Variants of a minibinder against a Streptomyces AfsR/SARP family transcriptional regulator

The starting design is a 94-residue minibinder that lays its third and fourth helices against a helix near the N-terminus of the target sequence, which comes from an AfsR/SARP family transcriptional regulator of an unclassified Streptomyces. Every structure and effect on binding described here is predicted in silico, not measured.

Target sequence: MNEAHLAACEVRVDALLSAGRFQEAVGDAVALVEEHPYHENVHAQLMRALYASGRRAAALEVYQSLRRRMSDDLGITPSPTTRSLHHAMLQDRPAQRYLSAAGAVRCPCPAPPSAAP

Starting design: SREAQAEREGRRMLRMARGLPPEGRRLLERLIRPLKNPGEYTPERFNRNLRALARVFRRDLKEGEVSRDDALEFLDFLFFLGEVLEERRRRAAA

Modelled complex:
């Protein structure tokens, strides 16, 4: 895939995200990250799409996989922008929200089923 | 045929493009023109204009000068158009 096509695909994913069409954005961004395993912006797009669709754990895994690959293969870390996105997603505490939803203060019940796609 | 479909959709896209700011409209016109002017298509020219359009759309979407739905329609069409024009180029070379 050439640079002009990649640029157009990135704009398409941004438009899908802005329109709230998150599942379509995930599908497009997955294809882009498979073709461009070190491209930070397409990974950030996938992270945002997954996060917005309620798949927070998957979004965090995308970052970790990218970080590991960049470190192992290139000896570098993700840019400050990508790290800041990851940090923001961590601060929206899904485990804590999960535990405190529906009166978790009174009962340490098992988490509701939420991992299935 | 896919060429006939591209010509019908290209006319529709050009009508929609009248609502775009001039820079994006002119780039879209350049991208579509080879449908009726086969000698004007090279992969290099198409890709150069597509890259420029992507930059312009990124700006215009951010500024609200093009709707998200319109930008998606234009981009989906341009991916299809690129396939049709490249397929035509390959047949002419065979």
């Amino acid at each position: 895939m050439n640079e002009a096509h990649l640029a157009a695909c990135e704009v398409r994913v941004d438009a899908l995200l802005s329109a709230g069409r998150f599942q379509e954005a995930v599908g497009d961004a997955v294809a882009l990250v498979e073709e461009h395993p070190y491209h930070e912006n397409v990974h950030a797009q996938l992270m945002r799409a997954l996060y917005a669709s309620g798949r927070r754990a998957a979004a965090l895994e995308v970052y970790q996989s990218l970080r590991r690959r960049m470190s192992d293969d290139l000896g570098i870390t993700p840019s400050p922008t990508t790290r800041s996105l990851h940090h923001a997603m961590l601060q929206d505490r899904p485990a804590q929200r999960y535990l405190s939803a529906a009166g978790a203060v009174r009962c340490p019940c098992p988490a509701p089923p939420s991992a299935a796609p | 045929s896919r060429e006939a479909q591209a010509e019908r959709e290209g006319r529709r896209m050009l009508r929609m493009a009248r609502g775009l700011p001039p820079e994006g409209r002119r780039l879209l016109e350049r991208l579509i023109r080879p449908l009726k002017n086969p000698g004007e298509y090279t992969p290099e020219r198409f890709n150069r204009n597509l890259r420029a359009l992507a930059r312009v759309f990124r700006r215009d979407l951010k500024e609200g000068e093009v709707s998200r739905d319109d930008a998606l329609e234009f981009l989906d069409f341009l991916f299809f158009l690129g396939e049709v024009l490249e397929e035509r180029r390959r047949r002419a070379a065979a």

From binder helix 3, Asn47, Leu50, Arg51, Ala54 and Arg58 cover target Ala4, Ala7, Ala8 and Val11. From helix 4, Arg68, Leu72, Leu75 and Phe79 follow the target helix from Ala19 back to His5, while binder Asp76 forms a salt bridge with target Arg12. All mutations are in the binder, and each variant is compared with the parent sequence, meaning the best design up to that point.

Arg51Leu replaces a helix 3 arginine that rests against target Ala4. The variant outperforms the starting design in silico by a wide margin and becomes the parent sequence. Leu51 touches target Glu3 as well as Ala4. A compact nonpolar side chain may, in this background, fit better against the alanine methyl group and the glutamate's aliphatic stem.

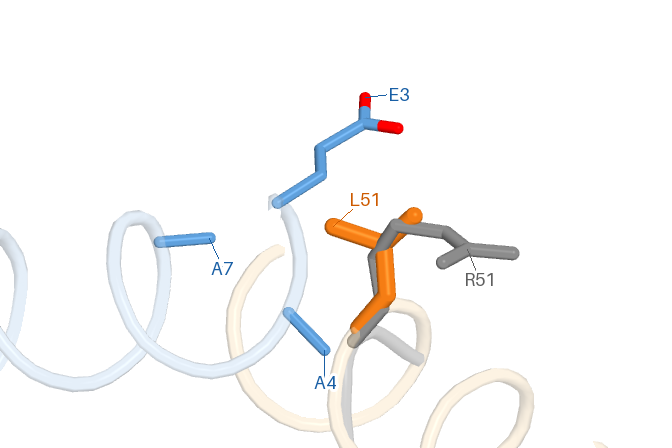
Arg51Leu, with the old side chain in gray, the new one in orange and target Glu3, Ala4 and Ala7 in blue. Each close-up shows one of several predicted models, with close polar atoms joined by dashes; the text follows the consensus of the predictions, so the two can differ.

Leu51Lys puts a positive charge in place of the leucine that touches target Glu3 and Ala4. It is predicted to be deleterious, so leucine stays. Lys51 keeps the Ala4 contact and forms a salt bridge with Glu3, and binder Asp69 pairs with target Arg21. Such ion pairs may not repay the cost of partly desolvating their charges.

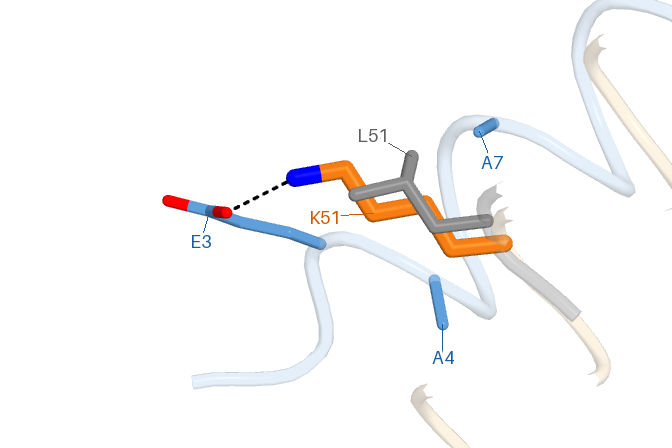
Leu51Lys beside target Glu3, Ala4 and Ala7.

In helix 4, Leu72Met alters a residue lying against target Arg12, Ala15 and Leu16. This variant underperforms in silico and is dropped. Methionine keeps Ala15 and Leu16 but trades Arg12 for Arg21, and its longer, more flexible chain probably fits the patch less snugly.

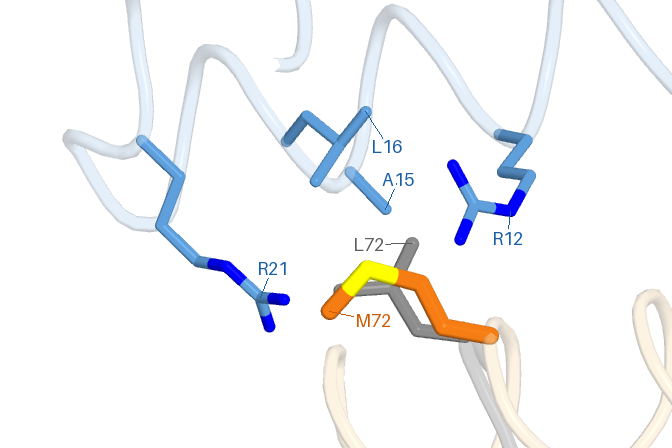
Leu72Met with target Arg12, Ala15, Leu16 and Arg21.

Asn47Phe swaps a small polar residue of helix 3, in contact with target Ala4, for an aromatic one. The mutation is predicted to be strongly deleterious, and Asn47 is retained. The variant cannot be placed reliably on the target, so its contacts are unknown. One possibility is that the ring is too bulky for this end of the interface.

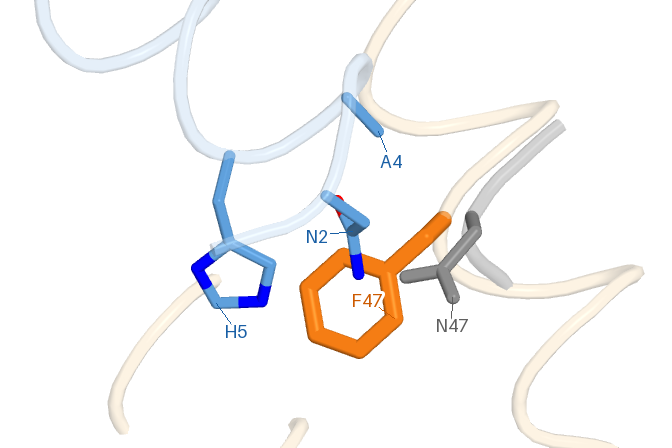
Asn47Phe laid onto the parent's pose, near target Asn2, Ala4 and His5.

Phe79Arg exchanges the helix 4 ring that covers target His5, Ala8 and Cys9 for a charged side chain. In silico it underperforms severely, leaving the parent sequence unchanged. Arg79 finds no stable partner on the target. Elsewhere, binder Leu75 takes over from Ala54 in touching target Ala8, and binder Asp69 pairs with target Arg21. Loss of the aromatic packing is the likely cause of the drop.

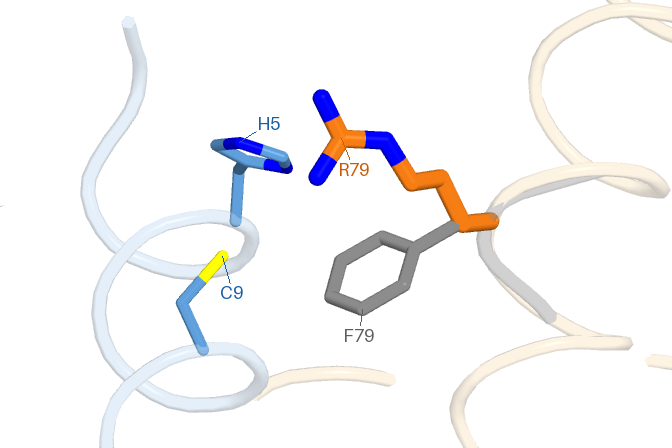
Phe79Arg near target His5 and Cys9, with the old binder laid onto the new pose.

Leu50Trp enlarges a helix 3 residue that, in the parent sequence, sits on target Ala4 and Ala8. The predicted effect is strongly deleterious, and the variant is set aside. The binder adopts a different pose, with Trp50 against target Tyr38, which suggests that the original interface has no room for an indole.

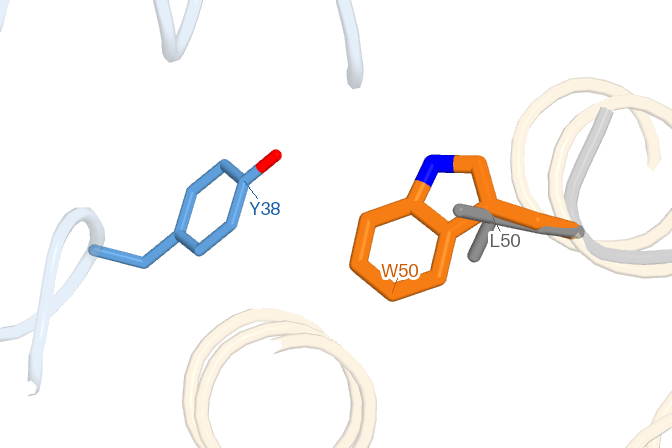
Leu50Trp and target Tyr38, with the old binder laid onto the new pose.

Leu51Met offers target Glu3 and Ala4 an unbranched nonpolar side chain in place of leucine. It is predicted to be neutral, and the parent keeps Leu51. Methionine holds both contacts and reaches target Ala7, while binder Ala54 loses touch with target Ala8. The gain and loss may roughly cancel.

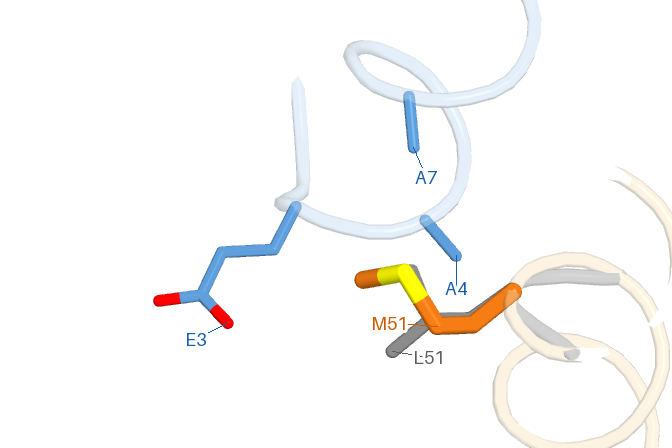
Leu51Met beside target Glu3, Ala4 and Ala7.

Leu72Ile moves the branch point of the side chain that meets target Arg12, Ala15 and Leu16. This mutation is predicted to be beneficial and is carried forward. Ile72 contacts Ala15 and Leu16, binder Asp76 now packs against Arg12, and binder Asp69 gains a salt bridge with target Arg21. Branching close to the backbone may let the neighboring residues settle better, though the Asp69 bridge also appears in variants that underperform.

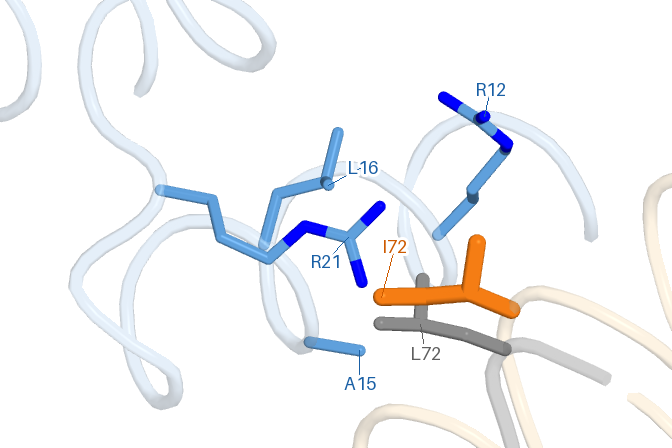
Leu72Ile with target Arg12, Ala15, Leu16 and Arg21.

Leu51Asn places a short amide where leucine meets target Glu3 and Ala4. The variant underperforms the new parent sequence in silico and is not kept. Asn51 touches only Ala4, and it probably offers that residue too little nonpolar surface.

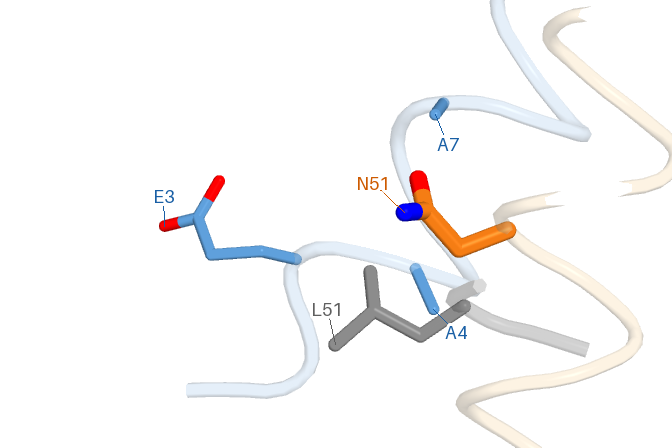
Leu51Asn beside target Glu3, Ala4 and Ala7.

Ile72Val trims one carbon from the residue resting on target Ala15 and Leu16. The prediction is neutral, so isoleucine remains. Valine touches both residues and also target Arg12, suggesting that a smaller beta-branched side chain is enough here.

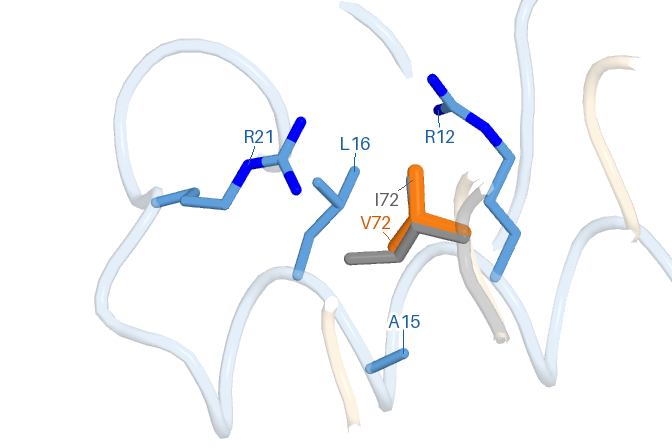
Ile72Val with target Arg12, Ala15, Leu16 and Arg21, the old binder laid onto the new pose.

Asp69Trp replaces the helix 4 aspartate that pairs with target Arg21. The variant performs about as well as the parent in silico and is not adopted. Trp69 lies against target Ala19 and Arg21. Binder Arg58 gains a salt bridge with target Glu10 and binder Arg68 reaches target Ala15, while binder Ala54 leaves target Ala8. The new contacts appear to make up for those lost.

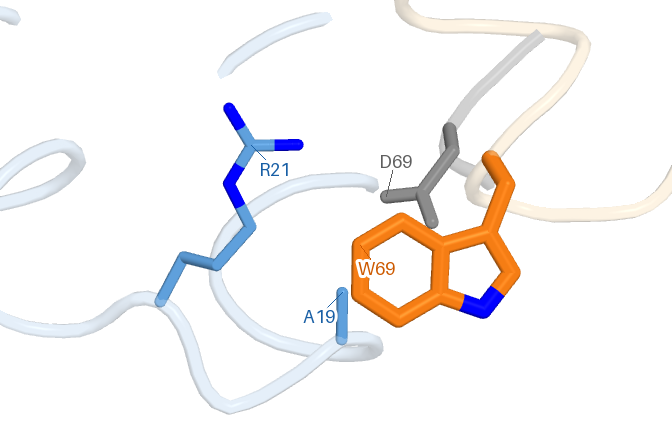
Asp69Trp next to target Ala19 and Arg21.

Arg68Pro changes a residue at the beginning of helix 4 that touches target Ser18 and Ala19. It outperforms the parent sequence in silico and takes its place. Pro68 keeps both contacts and adds target Ala15. Binder Arg58 forms salt bridges with target Glu10 and Asp14, although binder Ala54 loses target Ala8. Proline is often well tolerated in a helix's first turn, and here it may stiffen the backbone while fitting against small target side chains.

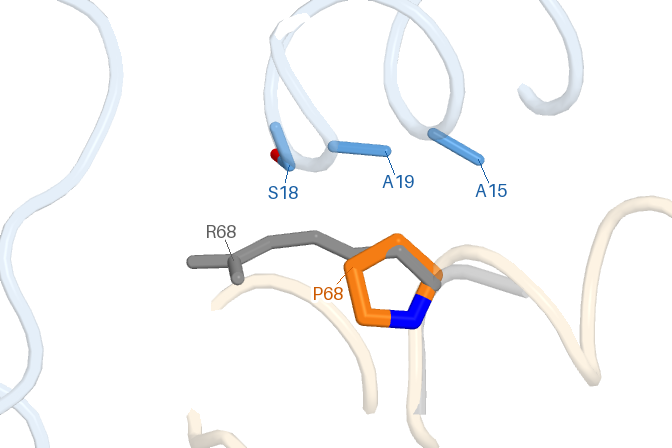
Arg68Pro with target Ala15, Ser18 and Ala19, the old binder laid onto the new pose.

Leu51Arg restores the starting residue where leucine contacts target Glu3 and Ala4. The reversion is predicted to be neutral, and Leu51 stays. Arg51 again touches only Ala4. The contacts do not explain why leucine's large earlier advantage disappears, but the intervening mutations in helix 4 may make the interface less reliant on this position.

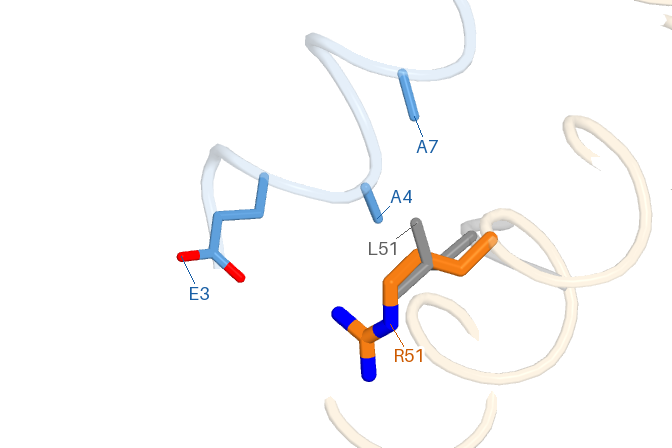
Leu51Arg beside target Glu3, Ala4 and Ala7.

Ile72Glu introduces an acid where the current parent's isoleucine touches target Arg12, Ala15 and Leu16. Predicted to be deleterious, it is not carried forward. Glu72 keeps Arg12 and Leu16 and forms a salt bridge with target Arg21, but loses Ala15. Binder Phe79 also reaches Arg12. The ion pair seems a poor exchange for nonpolar cover of this patch.

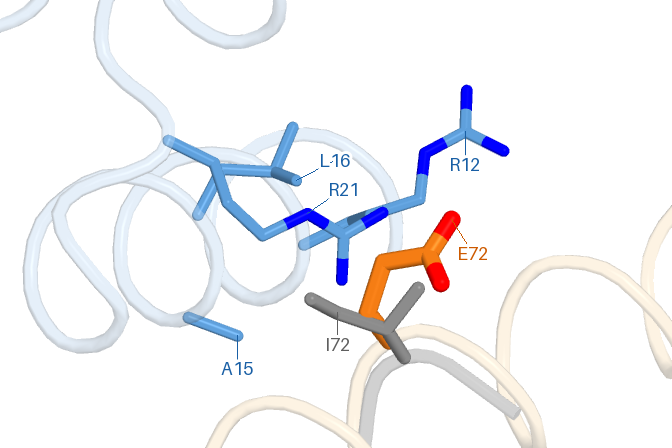
Ile72Glu with target Arg12, Ala15, Leu16 and Arg21.

Glu63Asp shortens an acidic residue of helix 3 that has no lasting contact with the target. The effect is neutral in silico, and the parent sequence stands. Asp63 does not engage the target either, which probably accounts for the result.

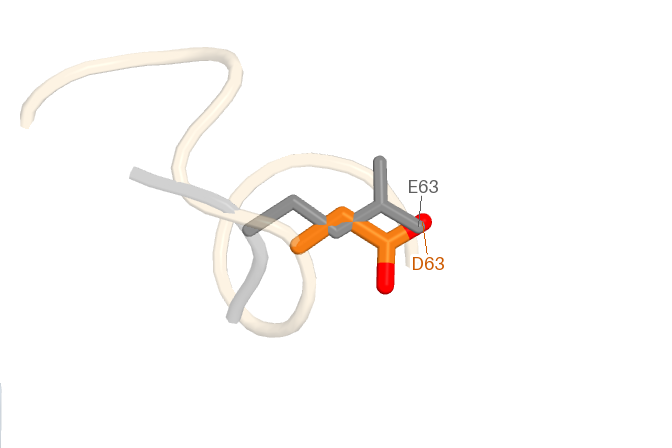
Glu63Asp, with no target residue close enough to be drawn.

Ile72Val, now in the Pro68 background, shortens the side chain lying on target Arg12, Ala15 and Leu16. It is again predicted to be neutral, and Ile72 is kept. This time valine touches only Ala15 and Leu16, so a direct contact from this position to Arg12 appears dispensable.

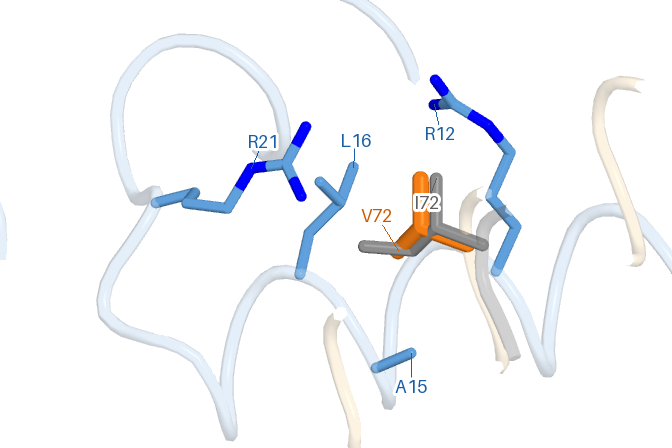
Ile72Val with target Arg12, Ala15, Leu16 and Arg21.

The best design of the series carries Arg51Leu, Arg68Pro and Leu72Ile. It far outperforms the starting design in silico, and its interface is predicted with confidence.

Final design: SREAQAEREGRRMLRMARGLPPEGRRLLERLIRPLKNPGEYTPERFNRNLLALARVFRRDLKEGEVSPDDAIEFLDFLFFLGEVLEERRRRAAA

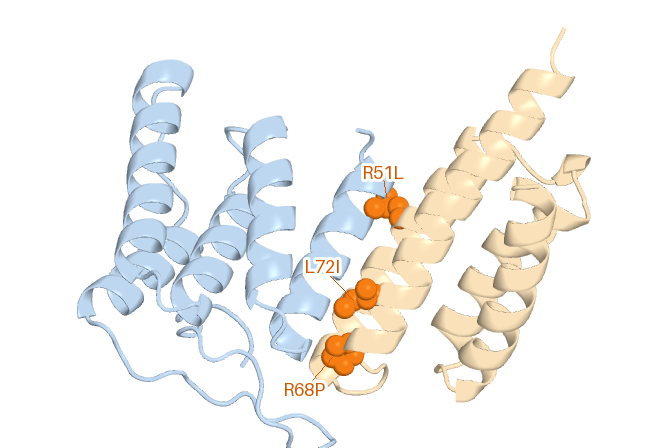
The final complex, with the target in pale blue, the binder in pale orange and the side chains that differ from the start as orange spheres.

Against this target, the predictions favor close nonpolar packing along the alanine-rich helix face. Binder Leu50 covers target Ala4 and Ala8, binder Leu75 covers target Ala8, Val11 and Arg12, and the ring of binder Phe79 covers target His5, Ala8 and Cys9. Position 72 does best with isoleucine or valine against target Ala15 and Leu16, and proline is preferred to arginine at 68. Leucine or methionine suits position 51, although arginine does as well as leucine once Pro68 and Ile72 are present. Salt bridges flank this core, from binder Arg58 to target Glu10 and Asp14, from binder Asp76 to target Arg12, and from the replaceable binder Asp69 to target Arg21.

The predictions weigh most heavily against bulky aromatics at binder positions 47 and 50 and arginine at 79. They also disfavor lysine or asparagine at 51 and methionine or glutamate at 72, even where the change adds a salt bridge.